# Reading a nanobody interface with a DUF1232 protein

A phenylalanine stands out among the aliphatic and charged side chains of a helical site on the target, a DUF1232 domain-containing protein from the FCB group.

Target sequence, possibly a single domain: MRRSGSTMRRRLVRIFDRGRETIDQEGIRSALHRAGRTIGELERKGIPDVLRKIWEDVRDMYALLRDSLAGRYSVPFRTIAAIAVTLLYLANPLDLIPDFIPGVGYIDDVFIVTLCLRFIATDLQAYRRWRSKQEGAEGS

Starting nanobody (VHH): DVQLVESGGGLVQPGGSLRLSCAASESIDDFDPLAWYRQGPGEQRELVAVILIYDIAFYADSVKGRFTISRDNAKNMVYLLMSNLRPEDTAVYYCNRYGEDPWGQGTQVTVSS

A model of the two together, with the target as the first chain:
Amino acid sequence: MRRSGSTMRRRLVRIFDRGRETIDQEGIRSALHRAGRTIGELERKGIPDVLRKIWEDVRDMYALLRDSLAGRYSVPFRTIAAIAVTLLYLANPLDLIPDFIPGVGYIDDVFIVTLCLRFIATDLQAYRRWRSKQEGAEGS
Amino acid sequence: DVQLVESGGGLVQPGGSLRLSCAASESIDDFDPLAWYRQGPGEQRELVAVILIYDIAFYADSVKGRFTISRDNAKNMVYLLMSNLRPEDTAVYYCNRYGEDPWGQGTQVTVSS
């Protein structure tokens, strides 16, 4: 007999793991385009309170994907794939347009971002340092 | 397997307060989602509260404003502070990694006059 909470956690882990193992170049490009549009819309309309605490992480994941695809920064494909799957999940219109289910609908979004952050932790930290040095060098 | 052991339940009067504790057998970090569930007599287990990265917390509508989930990762502890308790809060309360097997034995909370 399945319970809502237990099946949802396992389902999200499988979506993340299977997605990052199977996503191709078209899916990665789609993630970049759809995430960029969705991030822009949420920033214009207002970021839901529950997402605000992770929003810098979401933007940094997007920026890392964008810089990697543009050839400005290099990370292993496993990191690109993880970010792309996470951003595709977030870009689902039902999950990213503030939906009338207060707080509960965003649990999945926060959780999949958490799975991604854990998976890419070292690469994201390195990217943030690199980007910071780029900004300082350009300003000097 | 991380084992989670619930404690702190008991008998309280309506309007009373309790703090439930959950001890983890292994280190917990901010990446581990942790939750409290409850199951009343003859009912299905329901999600009560979840705590996620950066202490982002979600609550069932029935407990919003009355219950607070928190954690202390240094002590491997999760807490549920329950205030203004009602008879309908009577249940076995479980601490869990957002629905992951196995489940602990839970701790009984009974709210009765």
């Amino acid at each position: 007999m399945r319970r809502s909470g237990s099946t949802m956690r396992r389902r999200l882990v499988r979506i993340f793991d299977r997605g990052r193992e199977t996503i191709d170049q078209e899916g990665i490009r789609s993630a970049l385009h759809r995430a960029g549009r969705t991030i822009g819309e949420l920033e214009r309309k207002g970021i839901p309170d529950v997402l605000r605490k992770i929003w810098e992480d979401v933007r940094d994941m997007y920026a890392l994907l964008r810089d990697s695809l543009a050839g400005r920064y290099s990370v292993p494909f496993r990191t690109i794939a993880a970010i792309a799957v996470t951003l595709l999940y977030l870009a689902n219109p039902l999950d990213l347009i503030p939906d009338f289910i207060p707080g509960v609908g965003y649990i999945d979004d926060v959780f999949i971002v958490t799975l991604c952050l854990r998976f890419i932790a070292t690469d994201l930290q390195a990217y943030r340092r690199w980007r910071s040095k780029q900004e300082g060098a350009e300003g000097s | 397997d991380v084992q989670l052991v619930e404690s702190g339940g008991g008998l309280v009067q309506p309007g009373g307060s309790l703090r439930l504790s959950c001890a983890a057998s292994e280190s917990i970090d901010d990446f581990d989602p942790l939750a409290w569930y409850r199951q009343g007599p003859g009912e299905q287990r329901e999600l009560v509260a979840v705590i996620l990265i950066y202490d982002i917390a979600f609550y069932a509508d029935s407990v919003k404003g009355r219950f607070t989930i928190s954690r202390d990762n240094a002590k491997n502890m999760v807490y549920l502070l329950m205030s203004n308790l009602r008879p309908e809060d009577t249940a076995v309360y479980y601490c869990n990694r957002y629905g992951e097997d196995p489940w602990g034995q839970g701790t009984q909370v009974t709210v009765s006059s």

All structures and outcomes here are computed, so they describe predicted interface quality that no experiment has tested. Numbering is sequential along each chain and follows no antibody scheme. Each mutant is made from, and compared with, the current lead, initially the starting nanobody.

## 1. Position 98

What follows from Y to N at position 98, in CDR3?

Prediction: The modelled interaction gets far weaker. Binder Y98 rests against target R9 and I107, whereas asparagine only grazes target S6 and R9. The pose shifts, and binder D101 loses its salt bridge to target R10. A short polar side chain probably cannot replace the ring's broad surface.

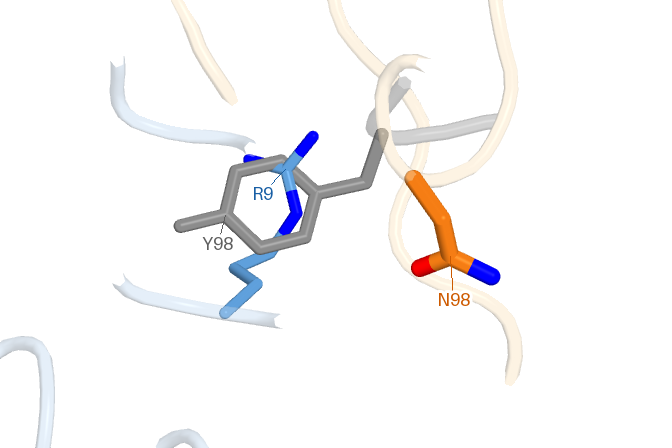
Y to N at position 98 near target R9, with the old binder laid onto the new pose, the old side chain gray, the new orange and the target blue. Each close-up shows one of several predicted models, with close polar atoms joined by dashes; only those that persist from model to model count as bonds in the text.

## 2. Positions 55 and 56

How does CDR2 take D to Q at position 55 with I to A at position 56?

Prediction: This mutant ranks far worse. Position 55 only brushes target K53 either way, but alanine gives up isoleucine's close contact with that lysine. Contacts with target L117, Y106 and R10 also disappear. Lost hydrophobic bulk is a plausible cause, though neither substitution is tested alone.

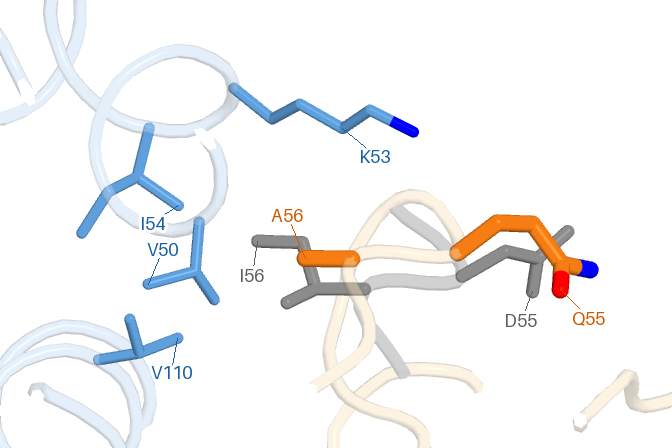
D to Q at position 55 and I to A at position 56, with target V50, K53, I54 and V110.

## 3. Position 33

What does P to Y at position 33, in CDR1, do?

Prediction: It is predicted to weaken binding greatly. The proline lies against target F111, and the mutant cannot be placed reliably. Tyrosine may be too large here, or the loop may need proline's rigidity.

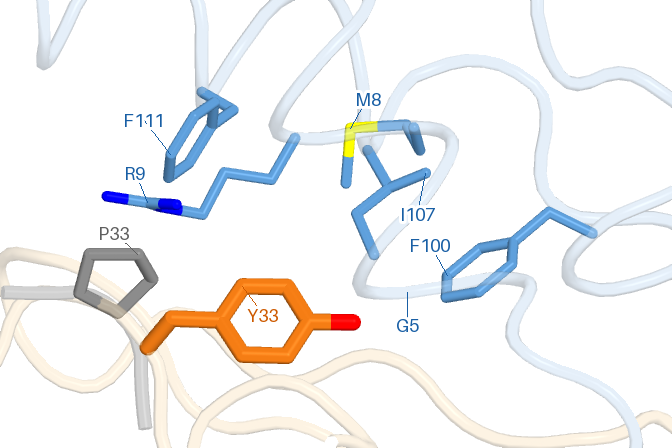
P to Y at position 33, with target residues including R9, I107 and F111.

## 4. Positions 31 and 101

What comes of F to Y at position 31 with D to G at position 101?

Prediction: The pair ranks about the same and is not kept. Either ring in CDR1 meets target T114, L117 and R118. In CDR3, glycine gives up the salt bridge to target R10, while binder Y98 gains contact with target G5 and a backbone hydrogen bond to target R9, perhaps compensating.

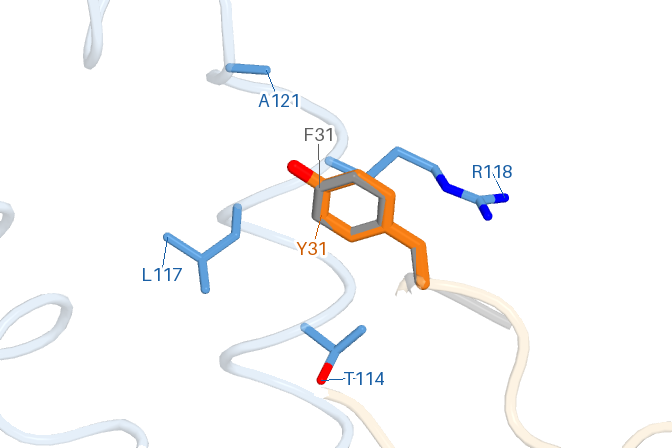
F to Y at position 31, with target T114, L117, R118 and A121.

## 5. Position 33

How does P to E at position 33 fare?

Prediction: The modelled interaction gets weaker. Glutamate keeps the contact with target F111 and adds a salt bridge to target R9, but binder Y98 loses target I107. As with tyrosine, the cost may lie in giving up proline's compact, rigid shape.

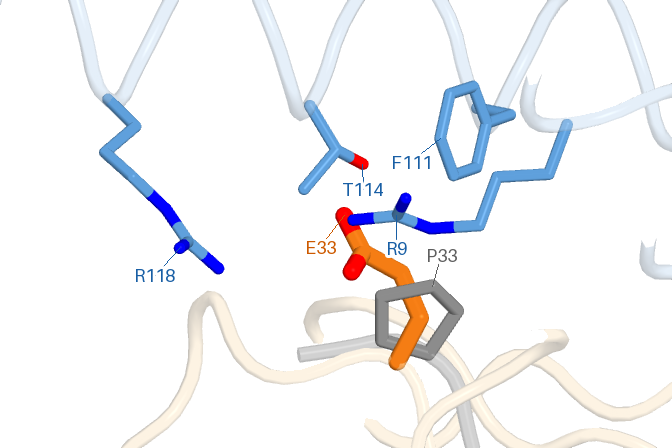
P to E at position 33, with target R9, F111, T114 and R118.

## 6. Positions 31 and 54

What happens with F to L at position 31 and Y to S at position 54?

Prediction: Together they are predicted to be very harmful, and no dependable pose emerges. In the current lead, F31 covers target T114, L117 and R118, while Y54 in CDR2 lies along target K53, I54 and D57, hydrogen bonding to the last. Losing either ring could be responsible.

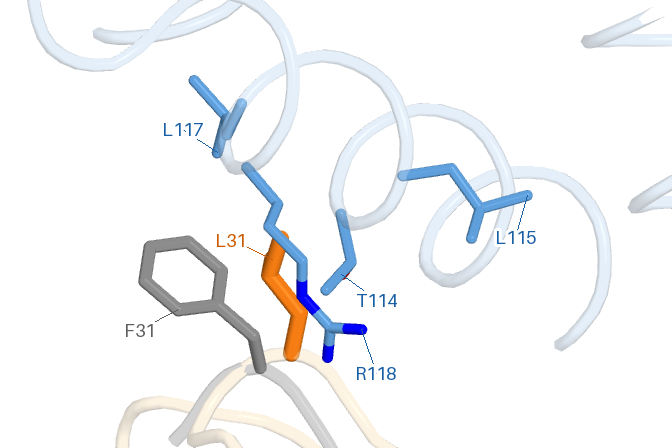
F to L at position 31, laid onto the earlier pose, with target T114, L115, L117 and R118.

## 7. Position 58

What is the effect of F to V at position 58, in CDR2?

Prediction: The mutant ranks better and becomes the current lead. Phenylalanine reaches target V50, G103, Y106, I107 and V110, of which valine keeps only V50 and I107. However, binder L52 gains target I107, and binder Y98 hydrogen bonds to target D108. In this setting, a smaller residue may let other side chains settle closer.

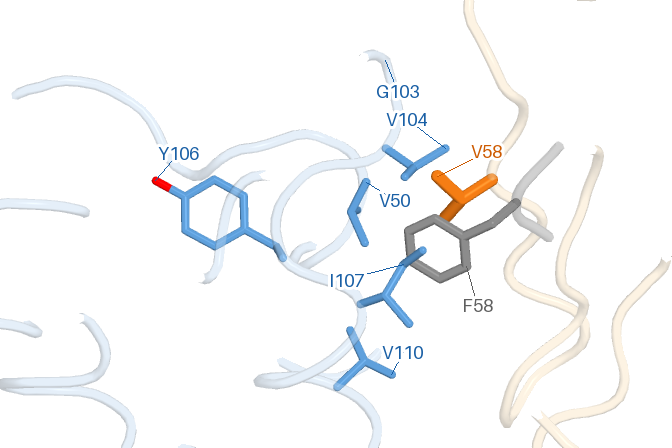
F to V at position 58, with target V50, G103, V104, Y106, I107 and V110.

## 8. Position 52

How does the interface respond to L to F at position 52, in CDR2?

Prediction: The modelled interaction gets stronger, and the substitution is carried forward. Leucine touches target I107 and V110, and phenylalanine extends this to F111. As the pose shifts, binder I56 gains target V110, binder R97 gains a backbone hydrogen bond to target R9, and binder Y98 trades its bond to target D108 for contact with F111. The larger ring probably covers this hydrophobic patch more fully.

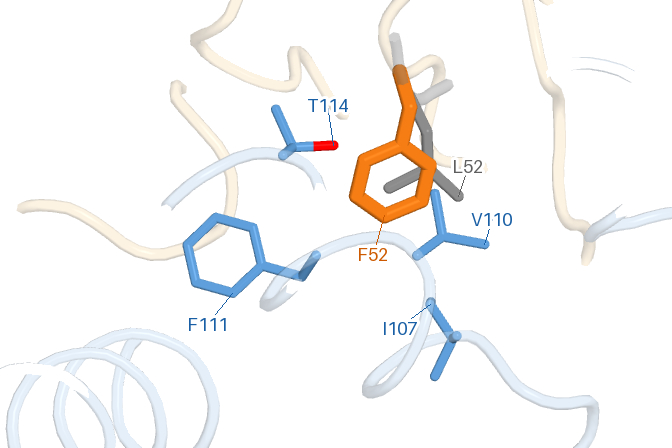
L to F at position 52, with target I107, V110, F111 and T114.

## 9. Position 29

Where does D to W at position 29, in CDR1, rank?

Prediction: It ranks worse. Aspartate forms a salt bridge with target R118, while tryptophan simply leans on that arginine. Charge pairing appears to be worth more here than added surface.

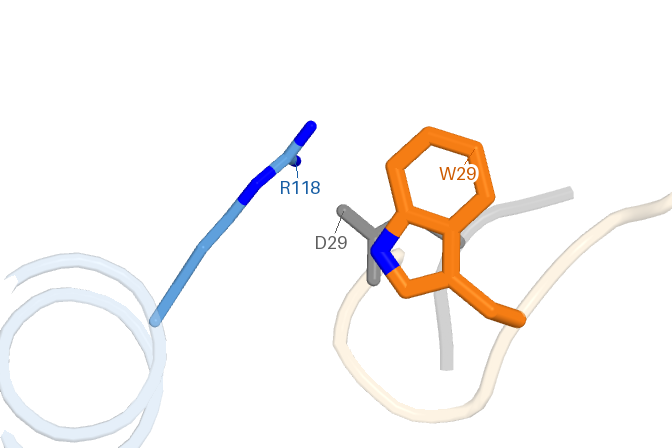
D to W at position 29, with target R118.

## 10. Position 31

What does F to Y at position 31 do alone?

Prediction: It is predicted to be harmless, leaving the current lead in place. Both rings contact target T114, L117 and R118, so the hydroxyl seems to add little. This also suggests that the glycine in mutant 4 is roughly neutral.

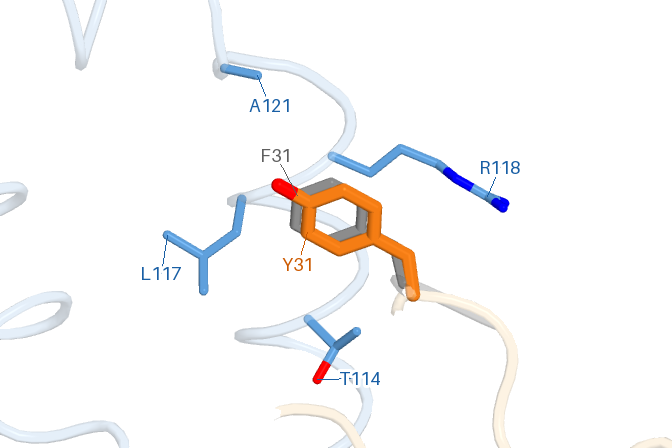
F to Y at position 31, beside target T114, L117, R118 and A121.

## 11. Positions 57 and 58

What results from A to I at position 57 with V to F at position 58?

Prediction: The pair is predicted to strengthen binding, and both enter the current lead. Valine by now contacts only target I107, whereas the restored phenylalanine spans target V50, Y106, I107 and V110. Binder F31 loses target T114, and binder Y98 loses target R9.

Position 57 has no lasting target contact before or after, though it could act indirectly. Since valine ranks better in mutant 7, the preference at 58 may depend on its neighbours, but neither substitution can be credited alone.

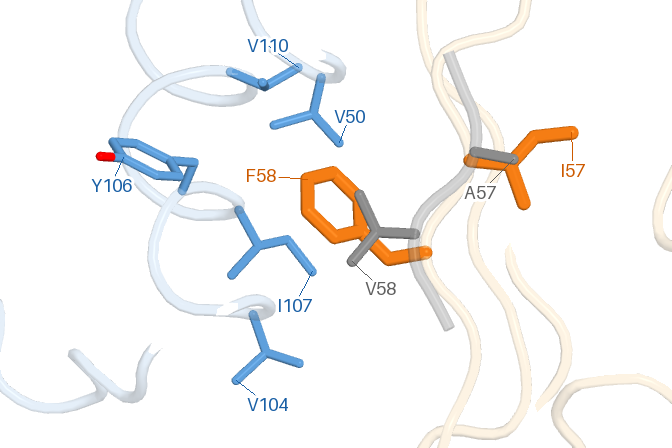
A to I at position 57 and V to F at position 58, with target V50, V104, Y106, I107 and V110.

## 12. Position 98

How does Y to N at position 98 fare in this background?

Prediction: It ranks far worse. Tyrosine now bridges target I107 and F111, and asparagine retains only F111. Binder Y37 also loses contact with target G5, while binder R97 and E100 each lose a contact with target R9. The ring may help seat the surrounding residues.

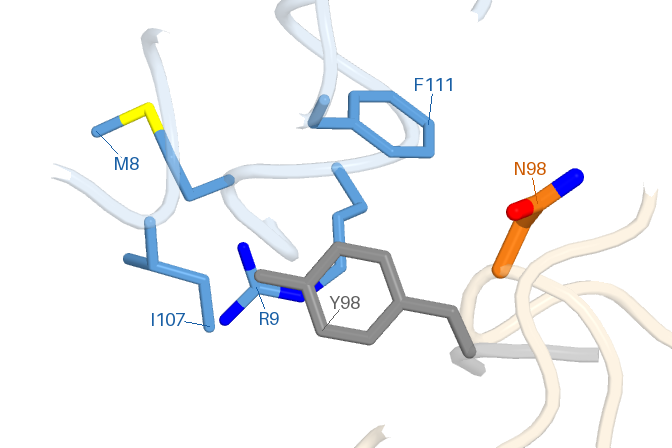
Y to N at position 98, with target M8, R9, I107 and F111.

## 13. Position 98

What about Y to V at position 98?

Prediction: The modelled interaction gets much weaker. Valine touches target G5 and F111 and makes a backbone hydrogen bond to R9, but misses I107. Binder R97 and G99 lose their backbone hydrogen bonds to target R9 and S6, respectively. Hydrophobicity without tyrosine's reach seems insufficient.

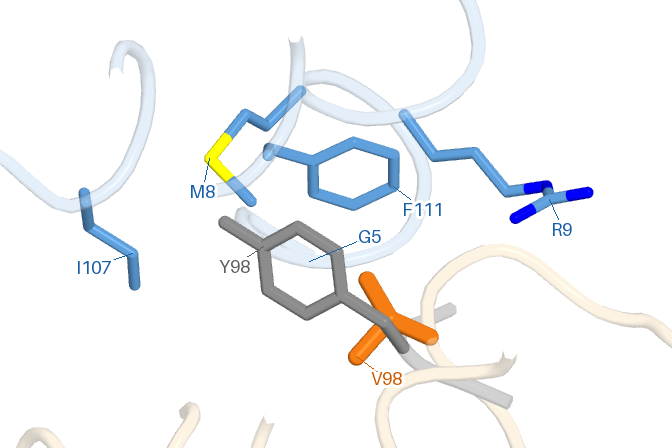
Y to V at position 98, with target G5, M8, R9, I107 and F111.

## 14. Position 59

What follows from Y to K at position 59, in CDR2?

Prediction: Modelled binding is essentially unchanged, and the lysine is not kept. Neither side chain holds a steady contact with the target, which probably explains the tolerance.

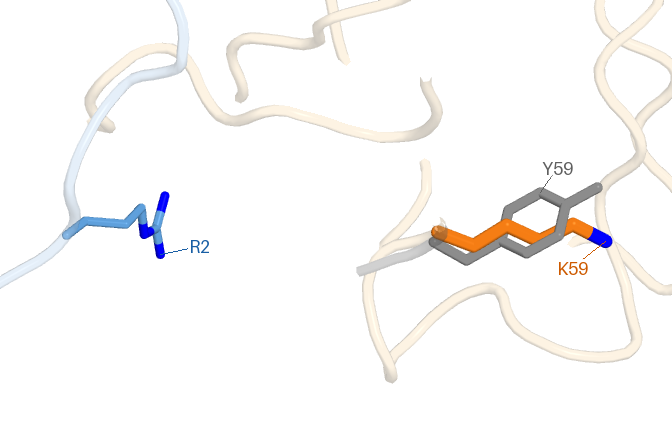
Y to K at position 59, with target R2.

## 15. Position 52

What is the effect of F to A at position 52?

Prediction: It is predicted to weaken binding sharply. The ring covers target I107, V110 and F111, whereas alanine scarcely reaches V110. The pose shifts, and binder R97 and G99 lose their backbone hydrogen bonds to the target. Gains such as a salt bridge from binder D32 to target R9 apparently cannot offset the lost hydrophobic contact.

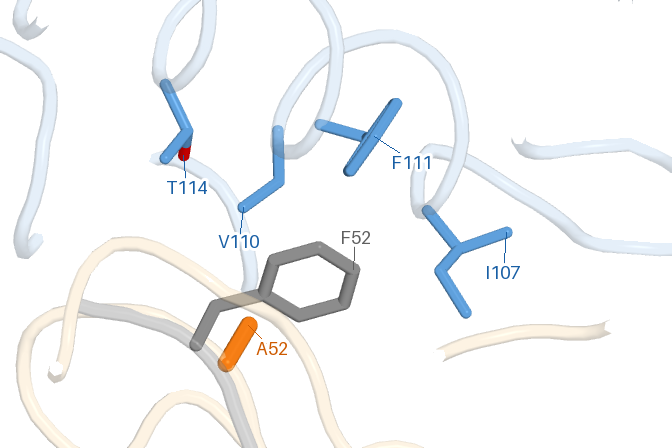
F to A at position 52, with target I107, V110, F111 and T114.

## 16. Positions 52 and 97

How does F to D at position 52 combine with R to Y at position 97?

Prediction: The mutant ranks far worse and has no trustworthy pose. In the current lead, F52 sits on the hydrophobic patch and R97 makes a backbone hydrogen bond to target R9. Burying a carboxylate on that patch is likely to be costly, although position 97 may contribute too.

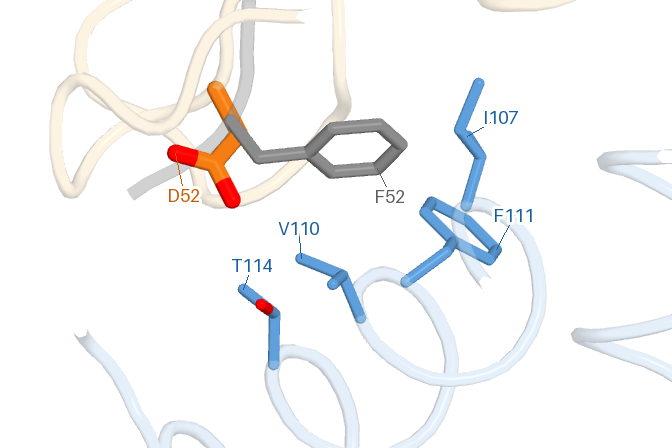
F to D at position 52, with target I107, V110, F111 and T114.

## 17. Positions 58 and 99

What comes of F to Y at position 58 with G to R at position 99?

Prediction: The modelled interaction gets weaker. In a shifted pose, tyrosine keeps target I107 and gains V104, but loses target V50, Y106 and V110. Arginine replaces glycine's backbone hydrogen bond to target S6 with one to R9, touches target M8 and forms a salt bridge with target D108. Binder Y37 and R97 lose contacts as well. The losses may outweigh the gains, but the two substitutions cannot be separated.

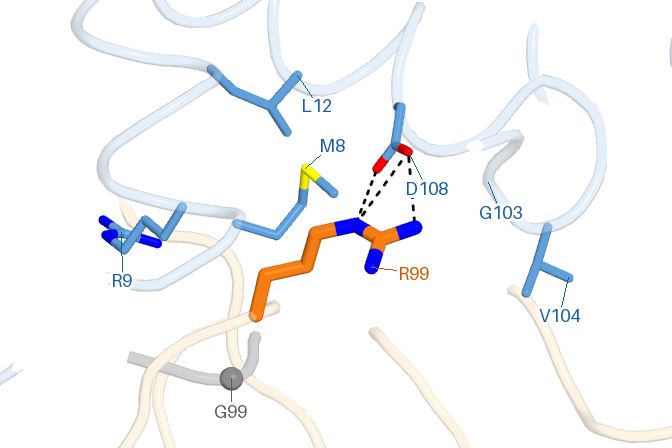
G to R at position 99, with the old binder laid onto the new pose and target residues including M8, R9 and D108.

## 18. Position 59

Where does Y to D at position 59 rank?

Prediction: It ranks about level, so the current lead stands. Like tyrosine and lysine, aspartate makes no persistent target contact, suggesting that charge matters little here.

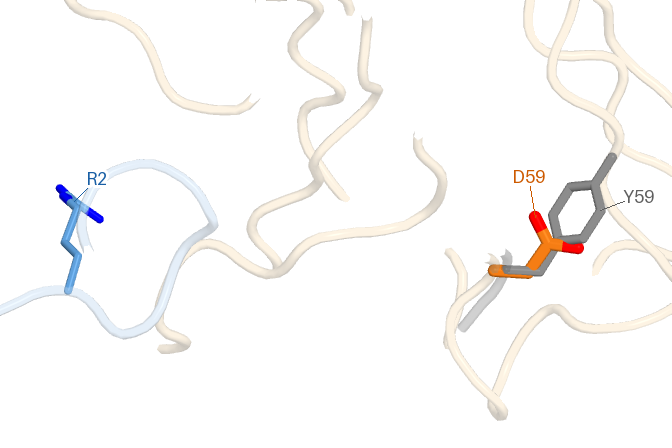
Y to D at position 59, with target R2.

## The resulting design

The best design overall is mutant 11, which ranks far better than the start and has a confidently predicted interface. It carries L to F at position 52 and A to I at position 57, with position 58 back at phenylalanine.

Final sequence: DVQLVESGGGLVQPGGSLRLSCAASESIDDFDPLAWYRQGPGEQRELVAVIFIYDIIFYADSVKGRFTISRDNAKNMVYLLMSNLRPEDTAVYYCNRYGEDPWGQGTQVTVSS

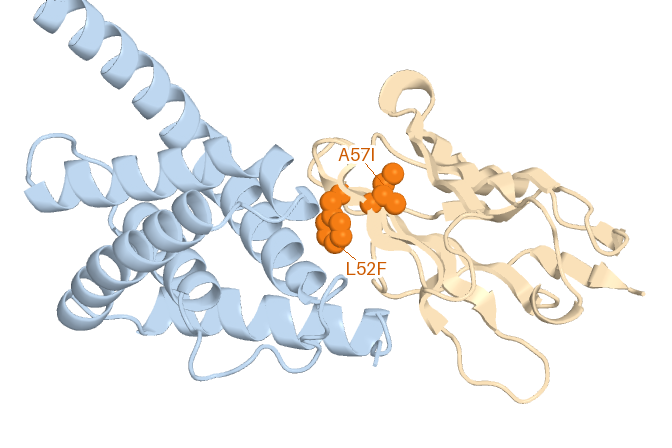
The final complex, with the target pale blue, the binder pale orange and side chains that differ from the start as orange spheres.

## What this target wants from a binder

The predictions favor aromatic coverage of target I107, V110 and F111, above all by binder F52 and Y98. Binder position 58 suits a hydrophobic residue whose best size seems to depend on context, and position 33 prefers proline against target F111. Binder Y54 and I56, beside target K53, look worth keeping, though the evidence comes from paired substitutions.

Around this core, the predictions favor aspartate at binder position 29 to pair with target R118, and accept phenylalanine or tyrosine at position 31. Binder D32 and E100 also pair with target arginines but are never varied. Position 59 tolerates either charge, and the salt bridge from position 101 appears dispensable.

The models argue against small or charged replacements at position 52, short side chains at 98, and replacing the proline at 33. They also caution against gaining a salt bridge at the expense of contact with the hydrophobic patch.